# Mutating a nanobody against a DUF3224 protein

The target is a DUF3224 domain-containing protein from Ramlibacter, possibly just one domain of it. The site lies mostly on beta strands, with a small contribution from a loop.

Target sequence: MKLLPTSALCRAALMVVCTASASAAFAGPDRPFKGSLQVEERIGRLGRCPGPQGQPSLGGTFTGTGHATHLGAVQISGSHCITSEPGTPPPAFSLAEGHMTMHSASGDEVLADYAGVFTLVTTGTYTFAGQYVITGGTGRFSDATGGGALTGTLTGDVPSFQQSVSLDALGDIRY

Starting nanobody: DVQLQASGGGSVQAGGSLRLSCVASQNILSIALMGWYRQVPGSQRERVALITRFPTQYAGSVEGRFTISRDNAKNSIYLQMNNLKPEDSAVYYCRALTSGDYWGQGTQVTVSS

The two are predicted to dock like this:
């Protein structure tokens, strides 16, 4: 027996057994999730990223703004580790352990993890191809799940370790 | 551009197993978010499982019974469905998300009691 809306459970009168589970709670339907984001990334040492012999490894931190379905206008922030995977030689790099928060003007948040690969296309321009998964949020998004593709274009001055990034998210959300 | 071919459906009695396969026409599994969805006539399509660079996501109704996997060399993902129930009967679709959104044509699964 799978259960359901809590109101329906409460109407199950004086039944001794209320095993009508809330574990696979009846969430809303899967809905399209699309985002268009512009962020500024700073690359540097990031203490949570693993490095050889306990030394901090390279990471990225970013802040920015954009728009996402269900959220409207958002402020976005996050960080990730920059690594090289076996079989991902220069001029490509992997992003791992990505964590981001999308914060709407209404105060609701969506949390996501992300990872992927960015690759040099031409001087000063990289592309990013990756994935995100929604890990939750606040308010109406507190139990949100979902995920999709995260793609983008990065431009920047390598000696300054700063990049402007345009990102597109495409996928779905359930909340 | 990307074509997805789903197969492996069929009829089975409750408690049985089936394995679905989805083959992509291009080598995209390393970058695409892939998954299985299902639809019962008259209902909306429901997400069943996502295979990602992160921990796999499952619908609560199938967790513990279904396992999604991939074989990048064969451009394929799979759905192992164990302990099937009549409510698992549906058309199952595979999906690939990159900068584009691609769907297979589906494969019917029918579970009789």
């Amino acid at each position: 027996m799978k259960l359901l809306p809590t109101s329906a459970l409460c109407r199950a009168a004086l039944m001794v057994v209320c095993t009508a589970s809330a574990s696979a709670a009846f969430a809303g339907p899967d809905r399209p999730f699309k985002g268009s984001l512009q962020v500024e990334e700073r690359i540097g040492r990031l203490g949570r990223c693993p490095g050889p012999q306990g030394q901090p490894s390279l990471g990225g931190t970013f802040t920015g703004t954009g728009h996402a379905t269900h959220l409207g206008a958002v402020q976005i922030s996050g960080s990730h580790c920059i690594t090289s995977e076996p079989g991902t030689p220069p001029p490509a790099f992997s992003l791992a352990e990505g964590h981001m928060t999308m914060h709407s003007a209404s105060g609701d948040e969506v949390l996501a993890d992300y990872a992927g690969v960015f690759t040099l296309v031409t001087t000063g321009t990289y592309t990013f191809a990756g994935q995100y998964v929604i890990t939750g949020g606040t308010g109406r998004f507190s139990d949100a799940t979902g995920g999709g593709a995260l793609t983008g274009t990065l431009t920047g001055d390598v000696p300054s370790f700063q990049q402007s990034v345009s990102l597109d998210a495409l996928g779905d959300i359930r909340y | 551009d990307v074509q997805l071919q789903a197969s492996g459906g069929g009829s089975v009695q409750a408690g049985g197993s089936l394995r679905l396969s989805c083959v992509a026409s291009q080598n995209i599994l390393s970058i695409a978010l892939m998954g299985w969805y299902r639809q019962v006539p008259g209902s909306q399509r429901e997400r069943v499982a996502l295979i990602t660079r992160f921990p796999t996501q499952y619908a609560g109704s199938v967790e513990g019974r279904f396992t999604i996997s991939r074989d990048n060399a064969k451009n394929s993902i799979y759905l192992q469905m164990n302990n099937l129930k009549p409510e698992d009967s549906a058309v199952y679709y595979c999906r690939a998300l990159t900068s584009g959104d691609y769907w297979g044509q589906g494969t019917q699964v029918t579970v009789s009691s």

Numbering is sequential along each chain and follows no antibody scheme. Every structure and effect on binding here comes from computation rather than experiment. Each trial mutates the best nanobody so far, called the reference, and is compared with it.

## Trial 1: Leu97Glu

Problem: Leu97 in CDR3 rests against target Leu170. Does Leu97Glu reduce binding?

Solution: Yes, predicted binding falls sharply, and no reliable pose emerges. A carboxylate probably suits this hydrophobic contact poorly. Leucine stays.

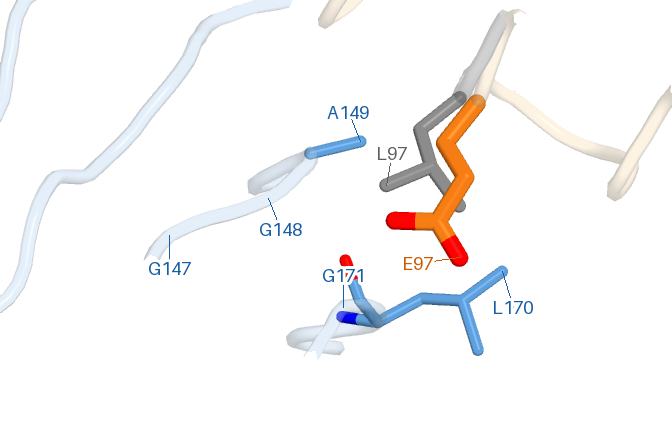
Leu97Glu overlaid on the reference pose near target Gly148 and Leu170, with the old side chain gray, the new orange and target residues blue. Dashes in these pictures mark polar contacts in a single prediction; the text follows the consensus of the predictions, so the two can differ.

## Trial 2: Thr98Val

Problem: Thr98 in CDR3 only grazes target Ala149 and Leu170. Is Thr98Val affinity-enhancing, affinity-reducing or affinity-neutral?

Solution: It is predicted to be about neutral. Valine brushes target Ala149 and Thr151, and its similar shape suggests that the hydroxyl is dispensable. The reference keeps threonine.

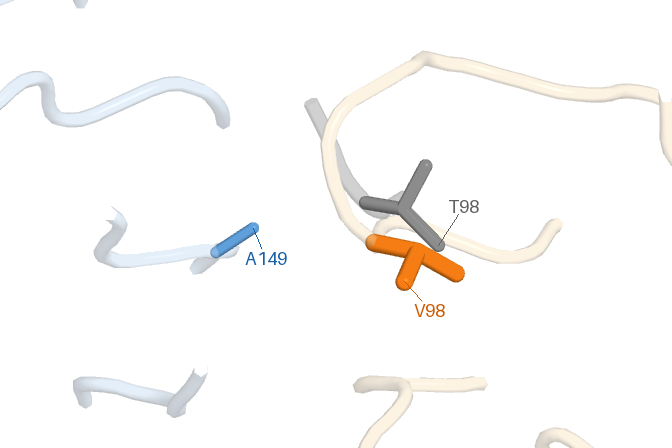
Thr98Val beside target Ala149.

## Trial 3: Leu97Thr

Problem: Can you tell whether Leu97Thr, at the CDR3 contact with target Leu170, damages the interface?

Solution: Yes, predicted binding suffers, so leucine stays. Threonine still meets Leu170, but binder Leu33 loses target Gln131. A smaller, more polar side chain probably covers this patch less well.

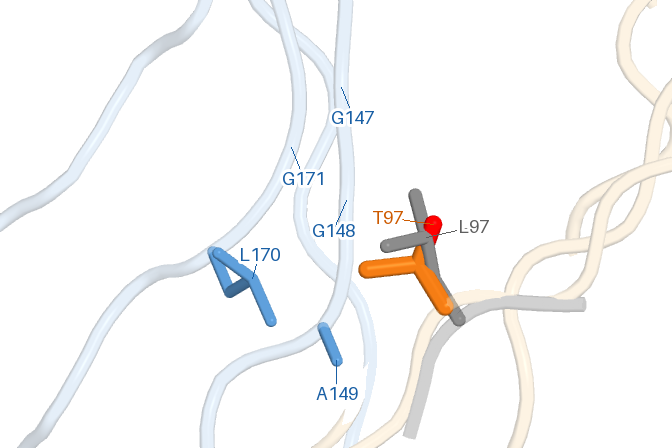
Leu97Thr near target Gly148, Ala149 and Leu170.

## Trial 4: Gln57Asn

Problem: Gln57 in CDR2 hydrogen-bonds to the backbone of target Gly146. Would Gln57Asn hurt the binder's grip?

Solution: Yes, it is expected to weaken binding. Asparagine makes no lasting target contact, and binder Arg47 loses its salt bridge to target Asp172. One methylene shorter, the side chain probably cannot reach the backbone. Glutamine stays.

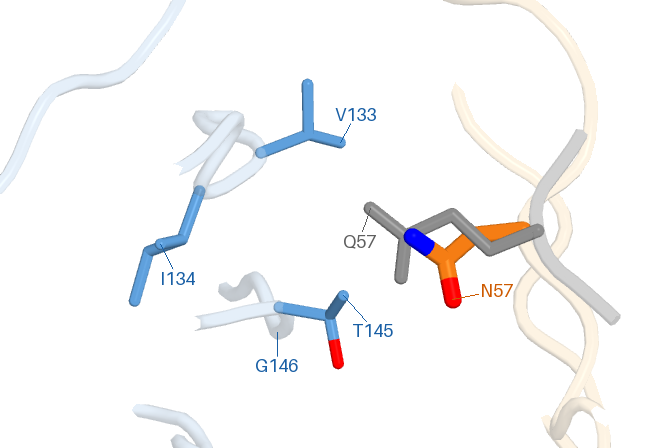
Gln57Asn near target Ile134, Thr145 and Gly146.

## Trial 5: Leu33Asn

Problem: Leu33 in CDR1 lies against target Gln131, Gly147 and Gly148. Does Leu33Asn favour binding or disfavour it?

Solution: It disfavours predicted binding and leaves the pose uncertain. Glycines expose a flat stretch of backbone, which leucine may cover better than a polar amide does. The reference stands.

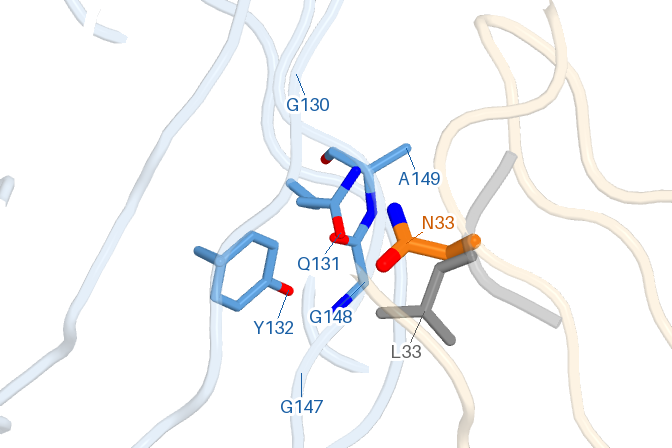
Leu33Asn near target Gln131, Gly147 and Gly148.

## Trial 6: Ala32Met

Problem: Ala32 in CDR1 makes a backbone hydrogen bond to target Gln131. Does Ala32Met reduce binding?

Solution: No, predicted binding increases, and this variant becomes the reference. Methionine keeps the bond and reaches target Ala129, Ala149 and Thr151, so its long, flexible side chain probably buries more surface.

Elsewhere, binder Leu50, Ile51 and Leu97 gain contacts, while binder Leu33 loses some packing and Arg47 loses its bridge to target Asp172.

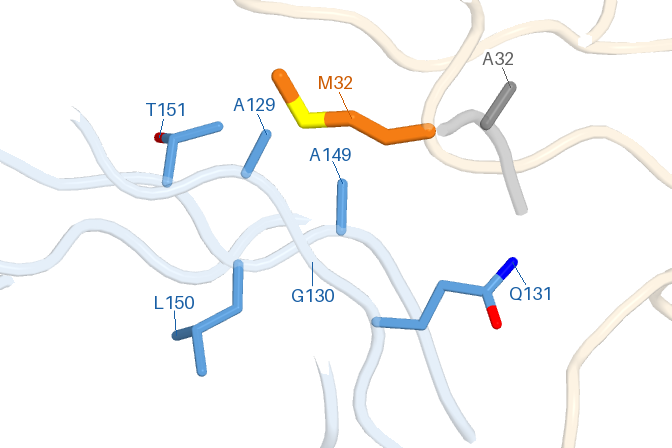
Ala32Met among target Ala129, Gln131, Ala149 and Thr151.

## Trial 7: Arg53Gln

Problem: Arg53 in CDR2 touches target Ala115 and makes a backbone hydrogen bond to target Gln131. Is Arg53Gln affinity-enhancing, affinity-reducing or affinity-neutral?

Solution: It is predicted to reduce affinity. Glutamine preserves both contacts, but binder Met32 and Leu50 lose packing while Leu33 gains some. The cost may therefore be indirect. Arginine stays.

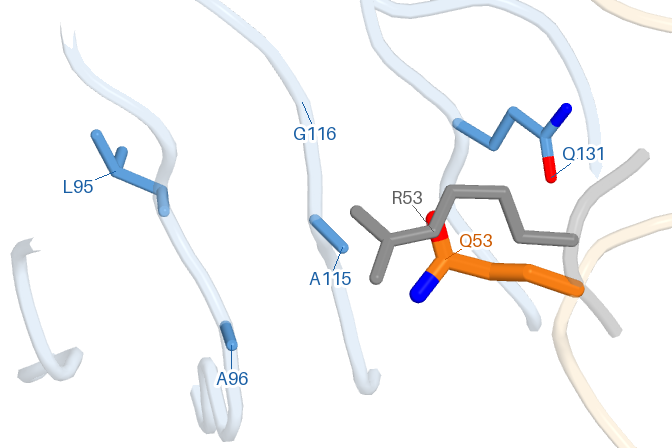
Arg53Gln near target Ala115 and Gln131.

## Trial 8: Arg53Asn

Problem: Can you tell whether Arg53Asn, at the same CDR2 contact with target Ala115 and Gln131, damages the interface?

Solution: Yes, modelled binding suffers. The backbone bond survives, but contact with Ala115 disappears. Since glutamine also falls short, arginine's length or charge may matter. The reference is unchanged.

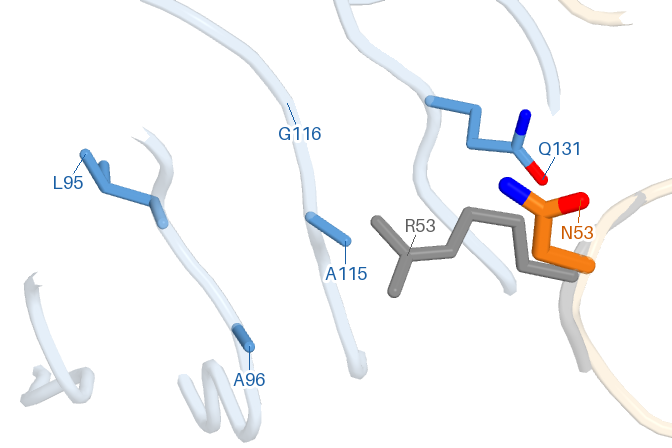
Arg53Asn near target Ala115 and Gln131.

## Trial 9: Leu97Phe

Problem: Leu97 in CDR3 now touches target Gly148, Ala149 and Leu170. Would Leu97Phe hurt the binder's grip?

Solution: No, the predicted grip improves, and Phe97 joins Met32 in the reference. The ring meets target Gly148, Leu170 and Gly171, and its flat face may suit this glycine-rich surface. Binder Met32 and Leu33 also gain contacts as Leu50 and Ile51 lose some, so the benefit may depend on the surroundings.

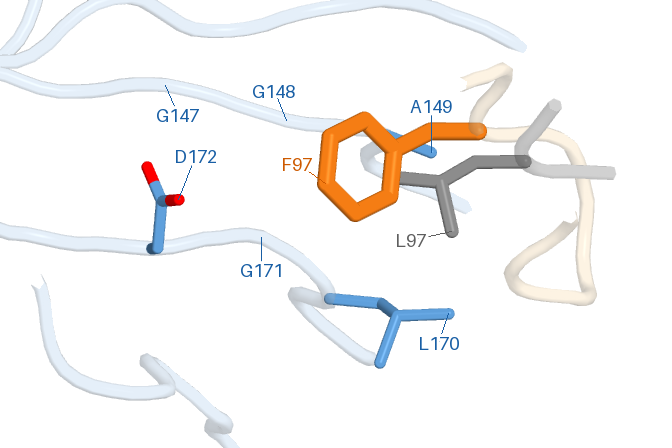
Leu97Phe near target Gly148, Leu170 and Gly171.

## Trial 10: Thr52Phe

Problem: Thr52 in CDR2 sits against target Val133. Does Thr52Phe favour binding or disfavour it?

Solution: It strongly disfavours computed binding, and the nanobody cannot be placed reliably. There may be too little room for a ring here. Threonine stays.

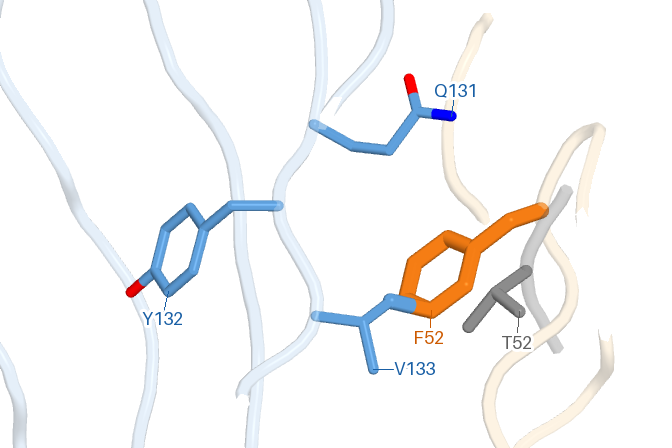
Thr52Phe near target Gln131, Tyr132 and Val133.

## Trial 11: Thr98Glu

Problem: Thr98 in CDR3 still just brushes target Ala149 and Leu170. Does Thr98Glu reduce binding?

Solution: Yes, predicted binding drops greatly, with no dependable pose. Threonine's faint contacts do not explain so large a loss. The reference stands.

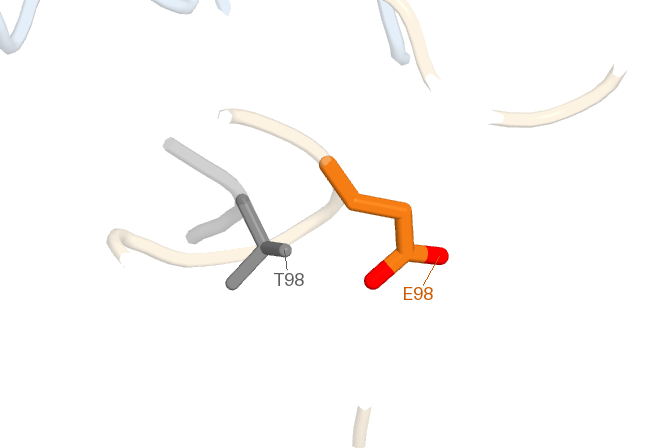
Thr98Glu, with no target residue close enough to draw.

## Trial 12: Thr98Gln

Problem: Thr98Gln puts an uncharged amide where CDR3 skims target Ala149 and Leu170. Is it affinity-enhancing, affinity-reducing or affinity-neutral?

Solution: It is predicted to be strongly affinity-reducing, so threonine stays. Glutamine grazes target Ala149 and Thr151, binder Met32 loses target Thr151, and binder Phe54 gains target Tyr132. Charge cannot explain this loss. Because valine is tolerated, the loop may need a compact, beta-branched residue.

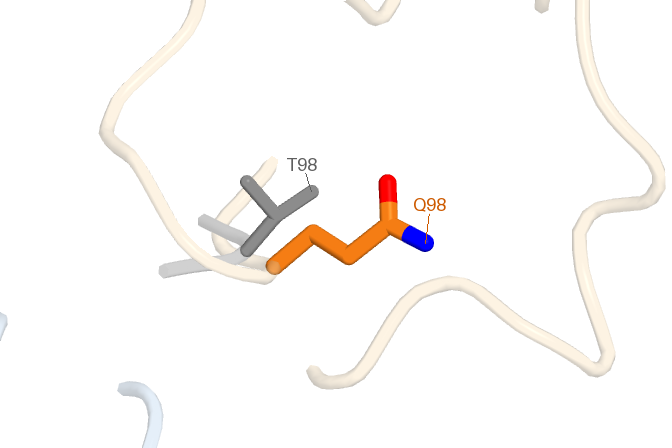
Thr98Gln, with no target residue within drawing range.

## Trial 13: Leu33Asn

Problem: With Met32 and Phe97 in the binder, CDR1 Leu33 touches target Gln131, Gly147 and Gly148. Can you tell whether Leu33Asn damages this interface?

Solution: Yes, predicted binding suffers badly, and the pose is again uncertain. The preference for a nonpolar side chain seems to persist in this background. Leucine stays.

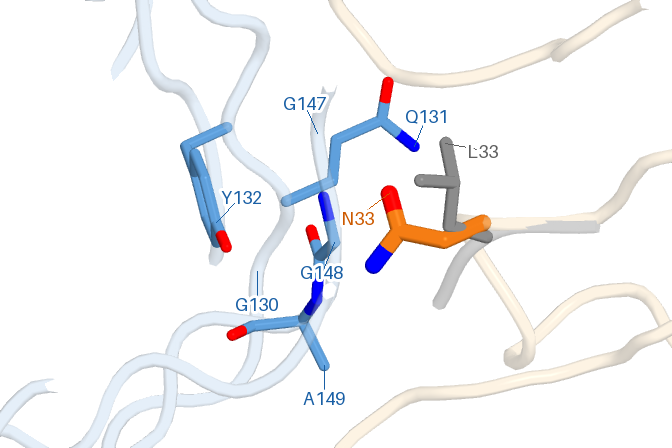
Leu33Asn overlaid on the reference pose near target Gln131, Gly147 and Gly148.

## Trial 14: Pro55Arg

Problem: Pro55 in CDR2 has no consistent contact with the target. Would Pro55Arg hurt the binder's grip?

Solution: No, it is expected to improve it, and Arg55 enters the reference. Arginine lies against target Asp113 and Val133 and forms a salt bridge with the aspartate, which probably explains the gain. Binder Ser30 and Thr52 also engage target Gln131, although binder Met32 loses packing.

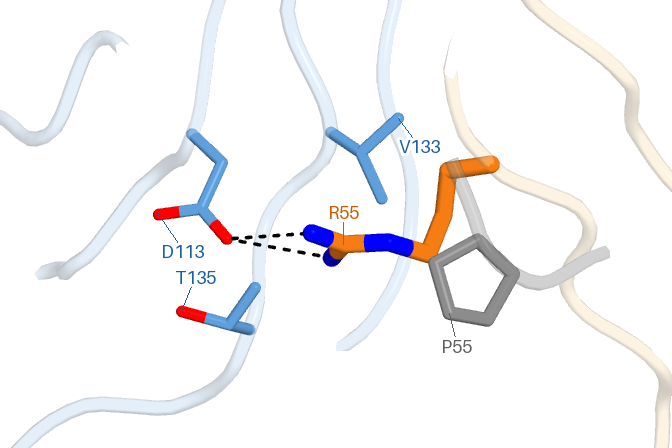
Pro55Arg near target Asp113, Val133 and Thr135.

## Trial 15: Phe97Leu

Problem: Phe97 in CDR3 covers target Gly148, Leu170 and Gly171. Does Phe97Leu favour binding or disfavour it?

Solution: Neither, the prediction suggests. Leucine loses Gly171, while binder Met32 regains target Ala129, Gly130 and Ala149, and binder Ser30 loses its backbone bond. These shifts may cancel out, making the ring's earlier advantage dependent on context. The reference keeps phenylalanine.

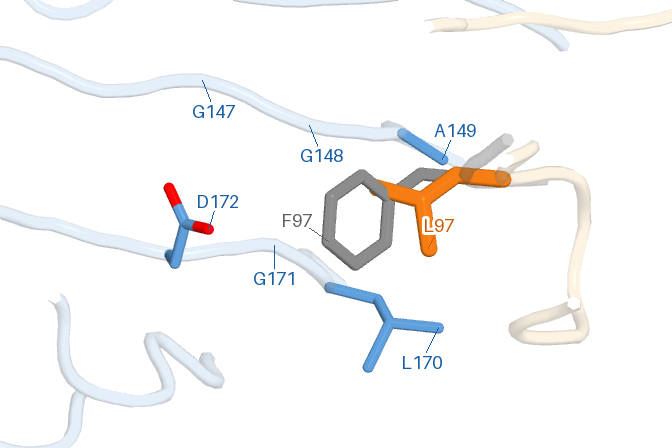
Phe97Leu near target Gly148, Leu170 and Gly171.

## Trial 16: Leu33Glu

Problem: Leu33 in CDR1 now rests on target Gly147 and Gly148. Does Leu33Glu reduce binding?

Solution: Yes, predicted binding falls steeply, and no trustworthy pose is found. As with asparagine, burying a polar group against these glycines is probably costly. Leucine stays.

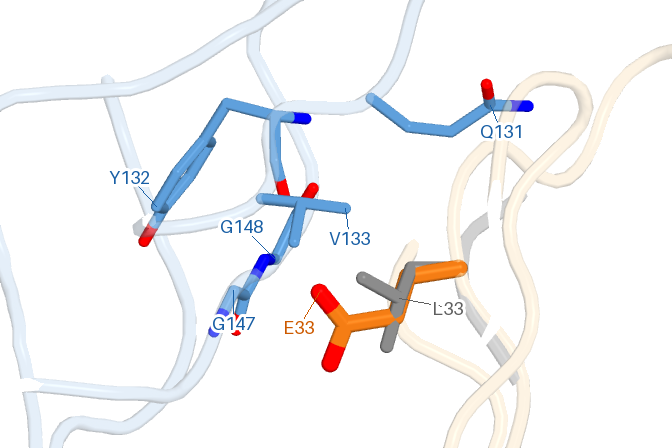
Leu33Glu overlaid on the reference pose near target Gln131, Gly147 and Gly148.

## What the target wants

The best design carries Ala32Met, Pro55Arg and Leu97Phe. It has a confidently modelled interface and is predicted to bind far better than the starting nanobody.

Final sequence: DVQLQASGGGSVQAGGSLRLSCVASQNILSIMLMGWYRQVPGSQRERVALITRFRTQYAGSVEGRFTISRDNAKNSIYLQMNNLKPEDSAVYYCRAFTSGDYWGQGTQVTVSS

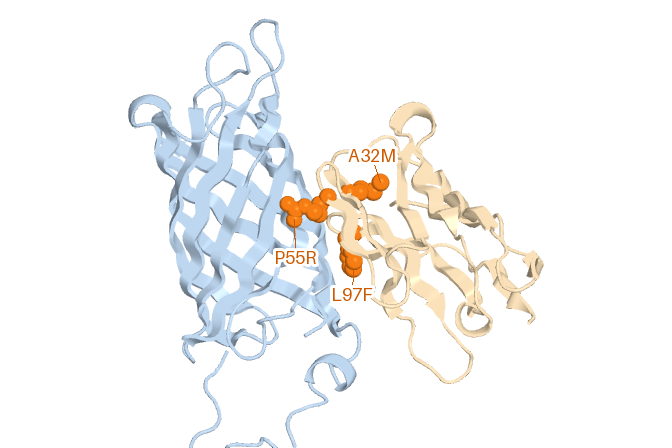
The final complex, with the target pale blue, the binder pale orange and side chains that differ from the start as orange spheres.

The predictions favour hydrophobic cover over target Gly147, Gly148 and Leu170, supplied by binder Leu33 and by phenylalanine or leucine at 97. They also prefer methionine to alanine at binder position 32, although its packing varies between designs. Target Gln131 anchors backbone hydrogen bonds from CDR1 and CDR2, while binder Thr52 and Phe54 cover target Val133.

Around this core, long polar side chains are favoured in the binder: Arg55 to pair with target Asp113, Gln57 to reach the target backbone, and arginine over either amide at 53. Binder Tyr37, Arg47 and Arg95 engage target Asp172, and Arg47 also pairs with target Asp30, but these positions, like Phe54, are untested.

The predictions argue against polar or acidic residues at binder positions 33 and 97, a bulky ring at 52, a shorter amide at 57, and glutamate or glutamine at 98, where compact threonine or valine is preferred despite scarcely meeting the target.